Designing a minibinder for an FCP1 homology domain

The surface this binder covers is a patch of helices and loops, mixing hydrophobic, polar and charged side chains, on an FCP1 homology domain-containing protein from Oxalobacteraceae. All structures and binding effects here are computed, not measured.

Target sequence: MRILFLEFDGVLHPASAAARFTMARPLKRSIQDAWLFRWAWILDELLESHPDVGIVTHSNWRYLAPDDELQSFLGPVARRFVGSAPRGERWVSIARVVRESELREYRILDPLPGAFPNGTEELIVCDPEAGLKELRVQGELKEWLQASALHAGGGVPRLR

Starting binder, 63 residues: GMTKDDLREFGKEVVKKYKDKGYTPKEVDKMLKKEIFEILEEKGENITLTDVLEVLVEVNKFI

Predicted structure:
Amino acid sequence: MRILFLEFDGVLHPASAAARFTMARPLKRSIQDAWLFRWAWILDELLESHPDVGIVTHSNWRYLAPDDELQSFLGPVARRFVGSAPRGERWVSIARVVRESELREYRILDPLPGAFPNGTEELIVCDPEAGLKELRVQGELKEWLQASALHAGGGVPRLR
Amino acid sequence: GMTKDDLREFGKEVVKKYKDKGYTPKEVDKMLKKEIFEILEEKGENITLTDVLEVLVEVNKFI
Repeated sequence: MRILFLEFDGVLHPASAAARFTMARPLKRSIQDAWLFRWAWILDELLESHPDVGIVTHSNWRYLAPDDELQSFLGPVARRFVGSAPRGERWVSIARVVRESELREYRILDPLPGAFPNGTEELIVCDPEAGLKELRVQGELKEWLQASALHAGGGVPRLR
Repeated sequence: GMTKDDLREFGKEVVKKYKDKGYTPKEVDKMLKKEIFEILEEKGENITLTDVLEVLVEVNKFI
């Protein structure tokens, strides 16, 4: 199984959309009204020919909602959701999953390069307002998917 | 209305309350989210998702 570590804000919707969101409503209604997760369909299309790719989230959304709710929010890519990384700092959480699950092939979609060590090659930096809409991001993801398909392997991630 | 700072202090008080009652970290986290959503329904008209996420990350450090 190859793993895509996925942030939500600034990847699946503009970071600014989350900043305008208010919690005075049921969460599901607020997600709909702000059109959060609007770019999940782009990810579904990119992954279509790669059925072995699972999704682990390192988003701070894991502090807000349980995994079954996070899975439902992912819409078209919900079936790929494996679970949440352990709570903690972004890179620390991801590195733990990678080490404990002995992942050979993974990538990270995230808009905050400063949260990662310099030269983290697995990081695909998203523009926080364009996210997955950015063709460079889509291209980098496609390149990894094509190159790593020849070396795909490994078990289910250990998420604790 | 309630501010982000108000929510942060409320969250810290909730964590302290349930830790003082002997709840495990998982139980404290569950009660924190329950009480956060309850007060947001009542007073959260000006609280954003970003505010809630930042508060939850910060307050979780006290669990």

Initially, the binder's second and third helices and their connecting loop cover target Phe21, Met23, Trp61, Tyr63 and Leu64, with target Arg87 alongside. Each round alters the incumbent, the best design so far, and changes carry forward only when they improve on it.

Would Thr48→Ile with Val57→Ser make the binder better? Probably not; it looks worse. In the incumbent, loop residue Thr48 rests on target Ala19, and Val57 in helix 3 lies against target Asn60 and Tyr63. The variant cannot be placed reliably, so its contacts are unknown. Serine may give up useful hydrophobic surface, but either change could be responsible.

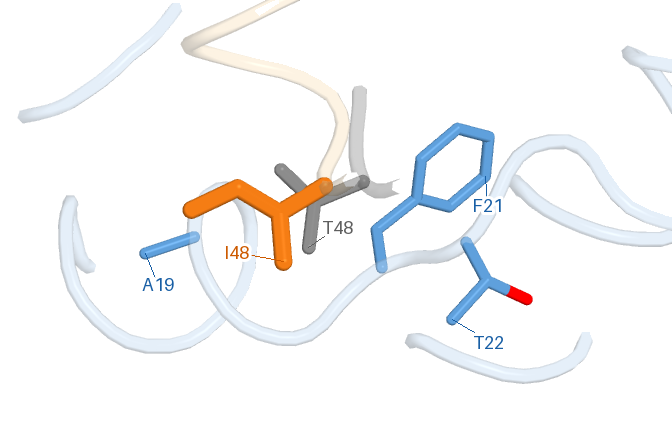
Thr48→Ile near target Ala19, Phe21 and Thr22, with the old side chain gray, the new one orange and target residues blue. Only one of the repeated predictions is pictured each time, with dashes for its possible hydrogen bonds; some don't hold up in repeat predictions, and the text doesn't count them.

Does Leu49→Phe with Leu56→Glu give tighter, looser or the same binding? Much looser, by prediction. Both leucines belong to helix 3: Leu49 nestles among target Phe21, Met23 and Trp61, and Leu56 covers target Tyr63 and Leu64. No dependable complex emerges. A ring might crowd the first site, while a charge probably suits the second poorly.

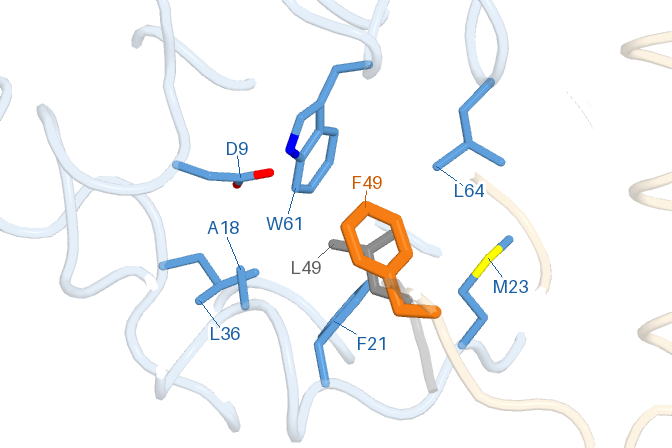
Leu49→Phe among target residues including Phe21, Met23 and Trp61.

Is Lys33→Met affinity-enhancing, affinity-reducing or neutral? It is predicted to reduce affinity. Lys33, in helix 2, touches target Leu64 and sits near the like charge of target Arg87. Methionine keeps the Leu64 contact and removes the apparent repulsion, so the contacts do not explain the loss.

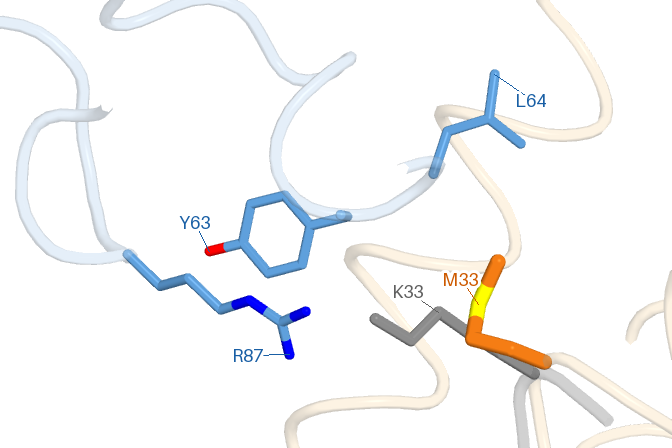
Lys33→Met beside target Tyr63, Leu64 and Arg87.

Is the interaction likely to be reinforced by Asp29→Lys with Glu45→Asp? No, it is predicted to be badly undermined. Asp29 in helix 2 forms a salt bridge with target Arg87, whereas loop residue Glu45 only grazes target Thr22. The variant's placement is uncertain. Turning an attraction into a repulsion is the likelier cause, though this round does not separate the changes.

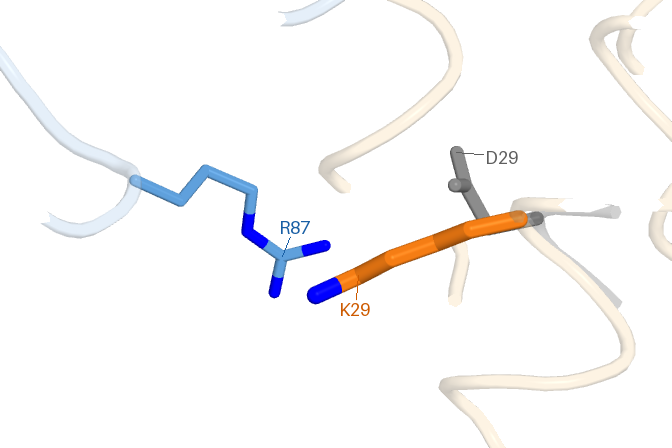
Asp29→Lys beside target Arg87.

Is Leu40→Phe with Gly44→Leu a help, a hindrance or neither? A hindrance, as modelled. Position 40 in helix 2 meets target Met23 with either side chain. Leu44 brushes target Thr22, where the loop glycine has no steady contact, and binder Asn60 gains contact with target Arg87. These additions do not explain the decline; perhaps the ring fits awkwardly or the loop needs glycine's flexibility.

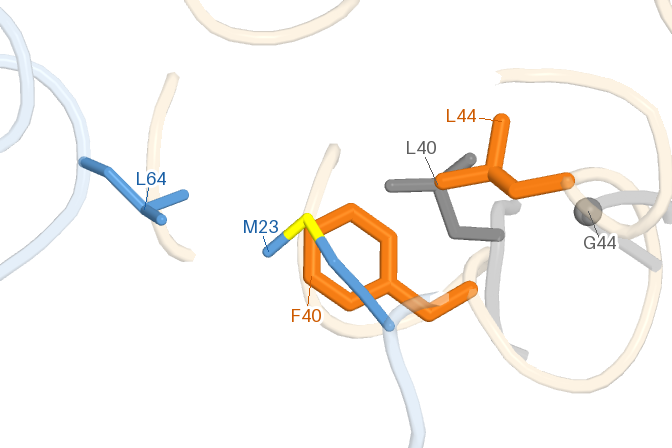
Leu40→Phe and Gly44→Leu with target Met23 and Leu64.

Up, down or flat: where does Leu49→Met with Val52→Gly send binding? Sharply down, in the prediction. Both incumbent residues press on target Met23 from helix 3, and the variant finds no convincing position. Glycine removes a packing side chain and tends to destabilize helices, but methionine may share the blame.

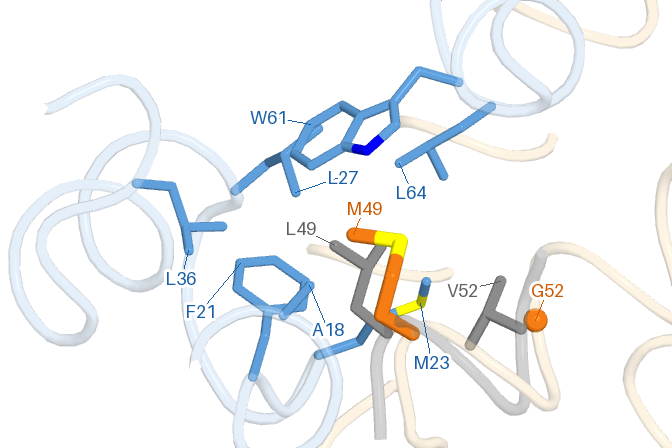
Leu49→Met and Val52→Gly near target Phe21, Met23 and Trp61.

Would Leu40→Lys with Ile47→Val improve the binder? Probably not; it looks worse. Leu40 touches the side chain of target Met23, while loop residue Ile47 pairs with that methionine through a backbone hydrogen bond. The new contacts cannot be read with confidence. Valine offers the same backbone, so suspicion falls on placing lysine's charge against a hydrophobic group.

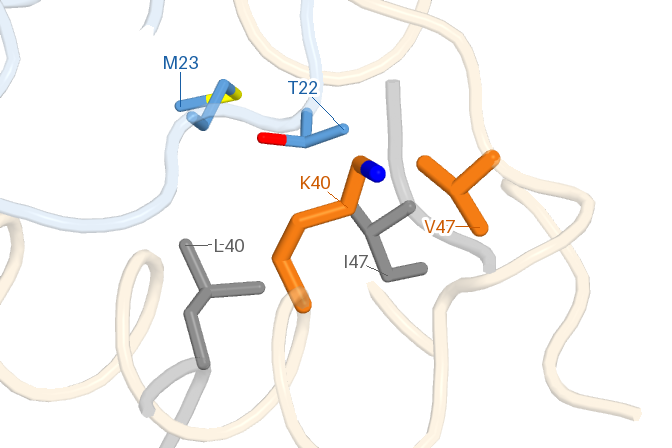
Leu40→Lys and Ile47→Val with target Thr22 and Met23.

What is the verdict on Leu49→Met alone: tighter, looser or the same? Looser, as computed. Methionine preserves the backbone hydrogen bond to target Phe21 and the packing on Phe21, Met23 and Trp61, and also reaches target Leu64. Its flexibility may cost more than that reach earns. The loss is milder than with Val52→Gly included, suggesting that binder Val52 matters too.

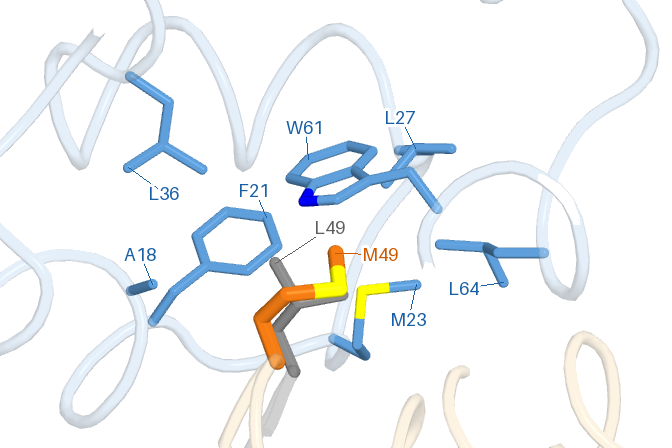
Leu49→Met near target Phe21, Met23, Trp61 and Leu64.

How should Lys33→Met with Leu40→Phe be classified: affinity-enhancing, affinity-reducing or neutral? Strongly affinity-reducing, by prediction. The original helix 2 residues contact target Leu64 and Met23 respectively, and the variant has no trustworthy docked arrangement. Since it falls further than Lys33→Met alone, phenylalanine appears to add a penalty, perhaps through bulk.

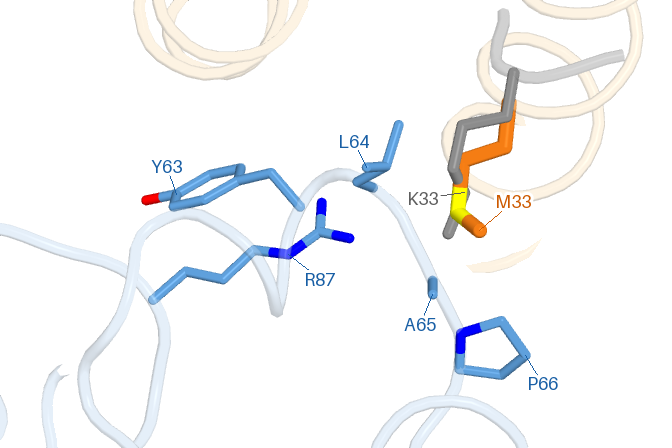
Lys33→Met with target Tyr63, Leu64, Ala65, Pro66 and Arg87.

Are Leu49→Ile and Asn60→Asp together likely to reinforce the interaction? Yes, the predicted gain is large, and this variant becomes the incumbent. Binder Asp60, in helix 3, keeps asparagine's contact with target Tyr63 and adds a salt bridge to target Arg87. Ile49 still meets target Met23 and Trp61 but loses leucine's packing and hydrogen bond with Phe21.

Elsewhere, binder Lys33 gains a hydrogen bond to the backbone of target Tyr63, binder Thr48 reaches target Phe21, and binder Phe37 leaves target Met23. Adding a complementary charge without adding bulk is an appealing explanation, though the two changes share the credit.

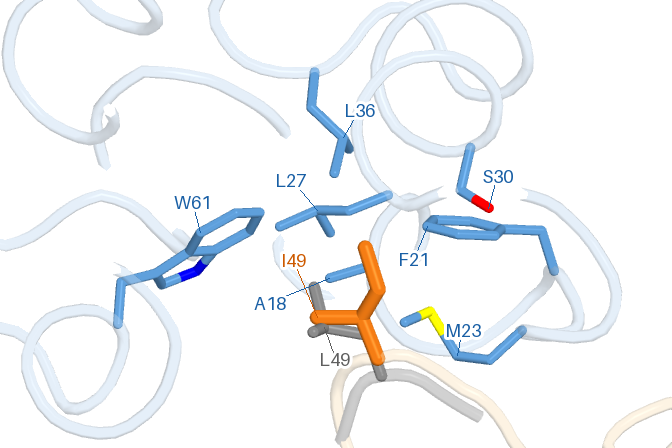
Leu49→Ile near target Ala18, Phe21, Met23 and Trp61.

Does Asp60→Tyr help binding, hinder it or do neither? It is predicted to hinder it greatly. Tyrosine lies against target Tyr63 and Arg87 but cannot make aspartate's salt bridge, and binder Thr48 loses touch with target Phe21. This supports the idea that the arginine is better served by a negative charge than by a ring.

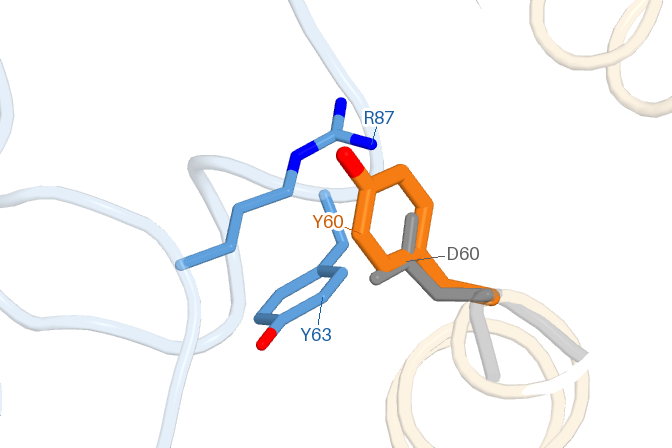
Asp60→Tyr beside target Tyr63 and Arg87.

Does binding go up, go down or stay flat with Thr50→Ser and Glu54→Asp? Up, as modelled, and both helix 3 changes join the incumbent. Thr50 hydrogen-bonds to the backbone of target Ala18; serine bonds backbone to backbone and settles against target Ala18 and Ala19. Binder Ile49 also reaches Ala18, and binder Phe37 regains target Met23. Position 54 has no steady contact either way, so a closer approach by the smaller serine seems the likelier cause.

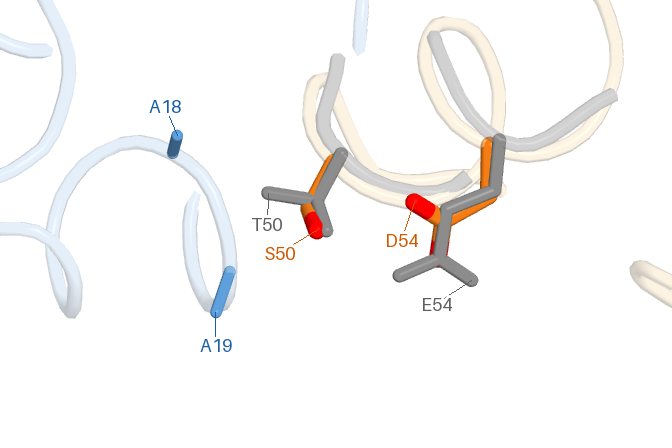
Thr50→Ser and Glu54→Asp with target Ala18 and Ala19.

Would Ser50→Thr, with Asp54 retained, make the binder better? Probably not; it looks worse. Threonine hydrogen-bonds to the backbone of target Ala18 but gives up the packing on both alanines. This reversal isolates position 50 and shows that serine contributes, perhaps because threonine's extra methyl holds the helix away.

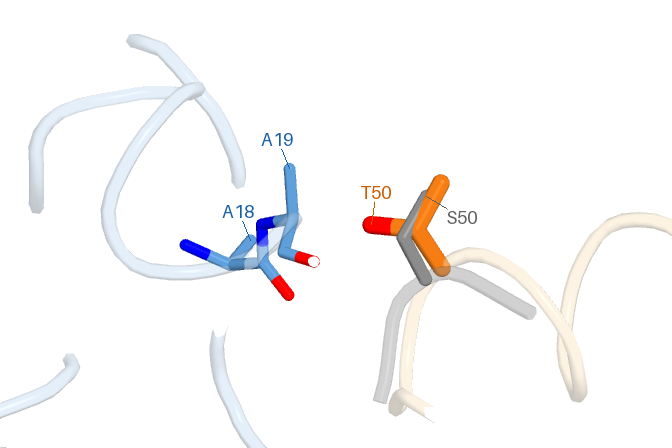
Ser50→Thr beside target Ala18 and Ala19.

Tighter, looser or the same: what follows from Ser50→Phe with Asp60→Trp? Far looser binding is expected. Phe50 touches target Asp9, Ala18 and Ala19 but lacks serine's backbone hydrogen bond. Trp60 covers target Tyr63 and Arg87 without the salt bridge. Binder Lys33 gains contact with target Leu64, while binder Ile47 loses its bond to target Met23. Extra bulk seems a poor exchange for these polar links.

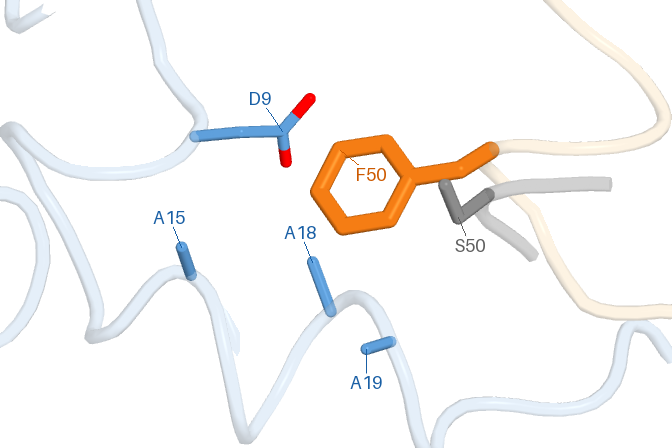
Ser50→Phe with target Asp9, Ala15, Ala18 and Ala19.

Does Glu45→Asn with Leu53→Asn enhance affinity, reduce it or leave it alone? It greatly reduces predicted affinity. Glu45 scarcely meets target Thr22, but Leu53 in helix 3 sits against target Asn60, Trp61 and Leu64. No reliable binding geometry results. Putting a polar amide in that central, largely hydrophobic site is the more plausible cause.

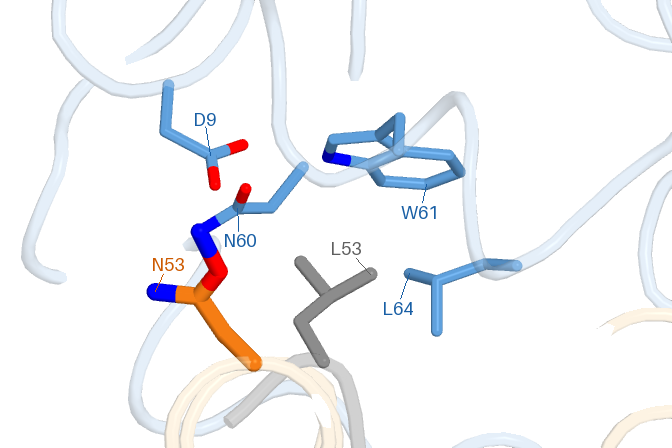
Leu53→Asn with target Asp9, Asn60, Trp61 and Leu64.

Is Ile47→Val likely to reinforce the interaction? No, the prediction leaves it about as it is, and Ile47 stays. Both residues make the same backbone hydrogen bond with target Met23, which should depend little on one methyl group. That points toward lysine as the problem in the earlier pairing with Leu40→Lys, although the incumbent has since changed.

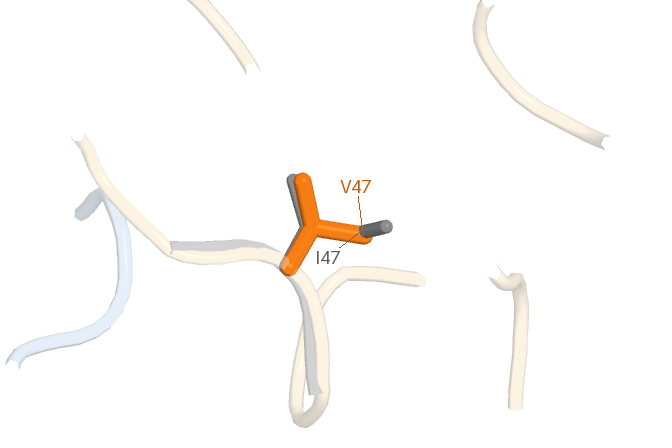
Ile47→Val, with no target residue near enough to be drawn.

What about Glu45→Lys: a help, a hindrance or neither? A help, by prediction, and it enters the incumbent. Either loop residue only skims target Thr22, and binder Ser50 loses its contact with target Ala19, so the contacts do not explain the gain. A longer-range effect of reversing the charge is possible.

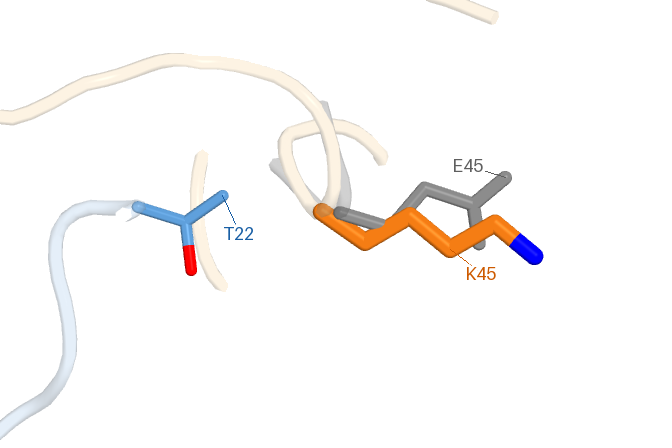
Glu45→Lys beside target Thr22.

The best design overall carries Glu45→Lys, Leu49→Ile, Thr50→Ser, Glu54→Asp and Asn60→Asp. It is predicted to bind far better than the starting design, with a confidently modelled interface.

Final sequence: GMTKDDLREFGKEVVKKYKDKGYTPKEVDKMLKKEIFEILEEKGKNITISDVLDVLVEVDKFI

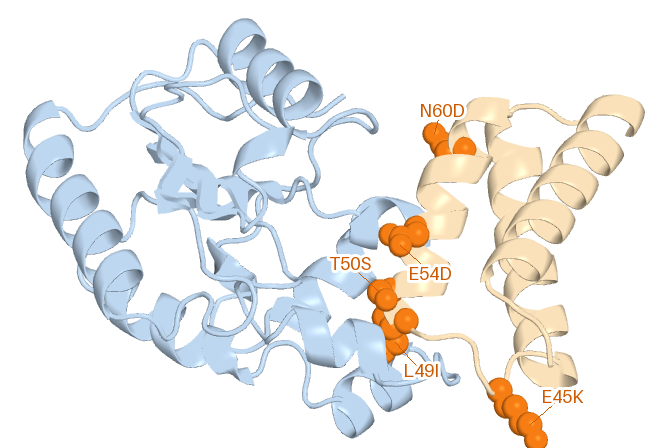
The whole final complex, with the target pale blue, the binder pale orange and side chains that differ from the start as orange spheres.

The predictions favor a hydrophobic center made mostly of medium-sized side chains. Binder Phe37, Leu40, Ile49 and Val52 surround target Met23, while binder Leu53, Leu56 and Val57 cover target Asn60, Trp61, Tyr63 and Leu64. They also favor close backbone pairing: in the final model, binder Ile47 bonds to target Met23, Ile49 to target Ala18 and Phe21, and the small Ser50 to target Ala18. Valine serves about as well at position 47.

Around that center, the favored design sets binder Asp29 and Asp60 against target Arg87, and binder Glu41 against target Arg25. Lysine is preferred at binder positions 33 and 45, for unclear reasons. Single changes argue against methionine at 33 or 49, threonine at 50 and tyrosine at 60. Paired changes argue, less certainly, against a positive charge at 29, rings at 40, 49 or 50, glycine at 52, and polar or charged side chains in the hydrophobic center.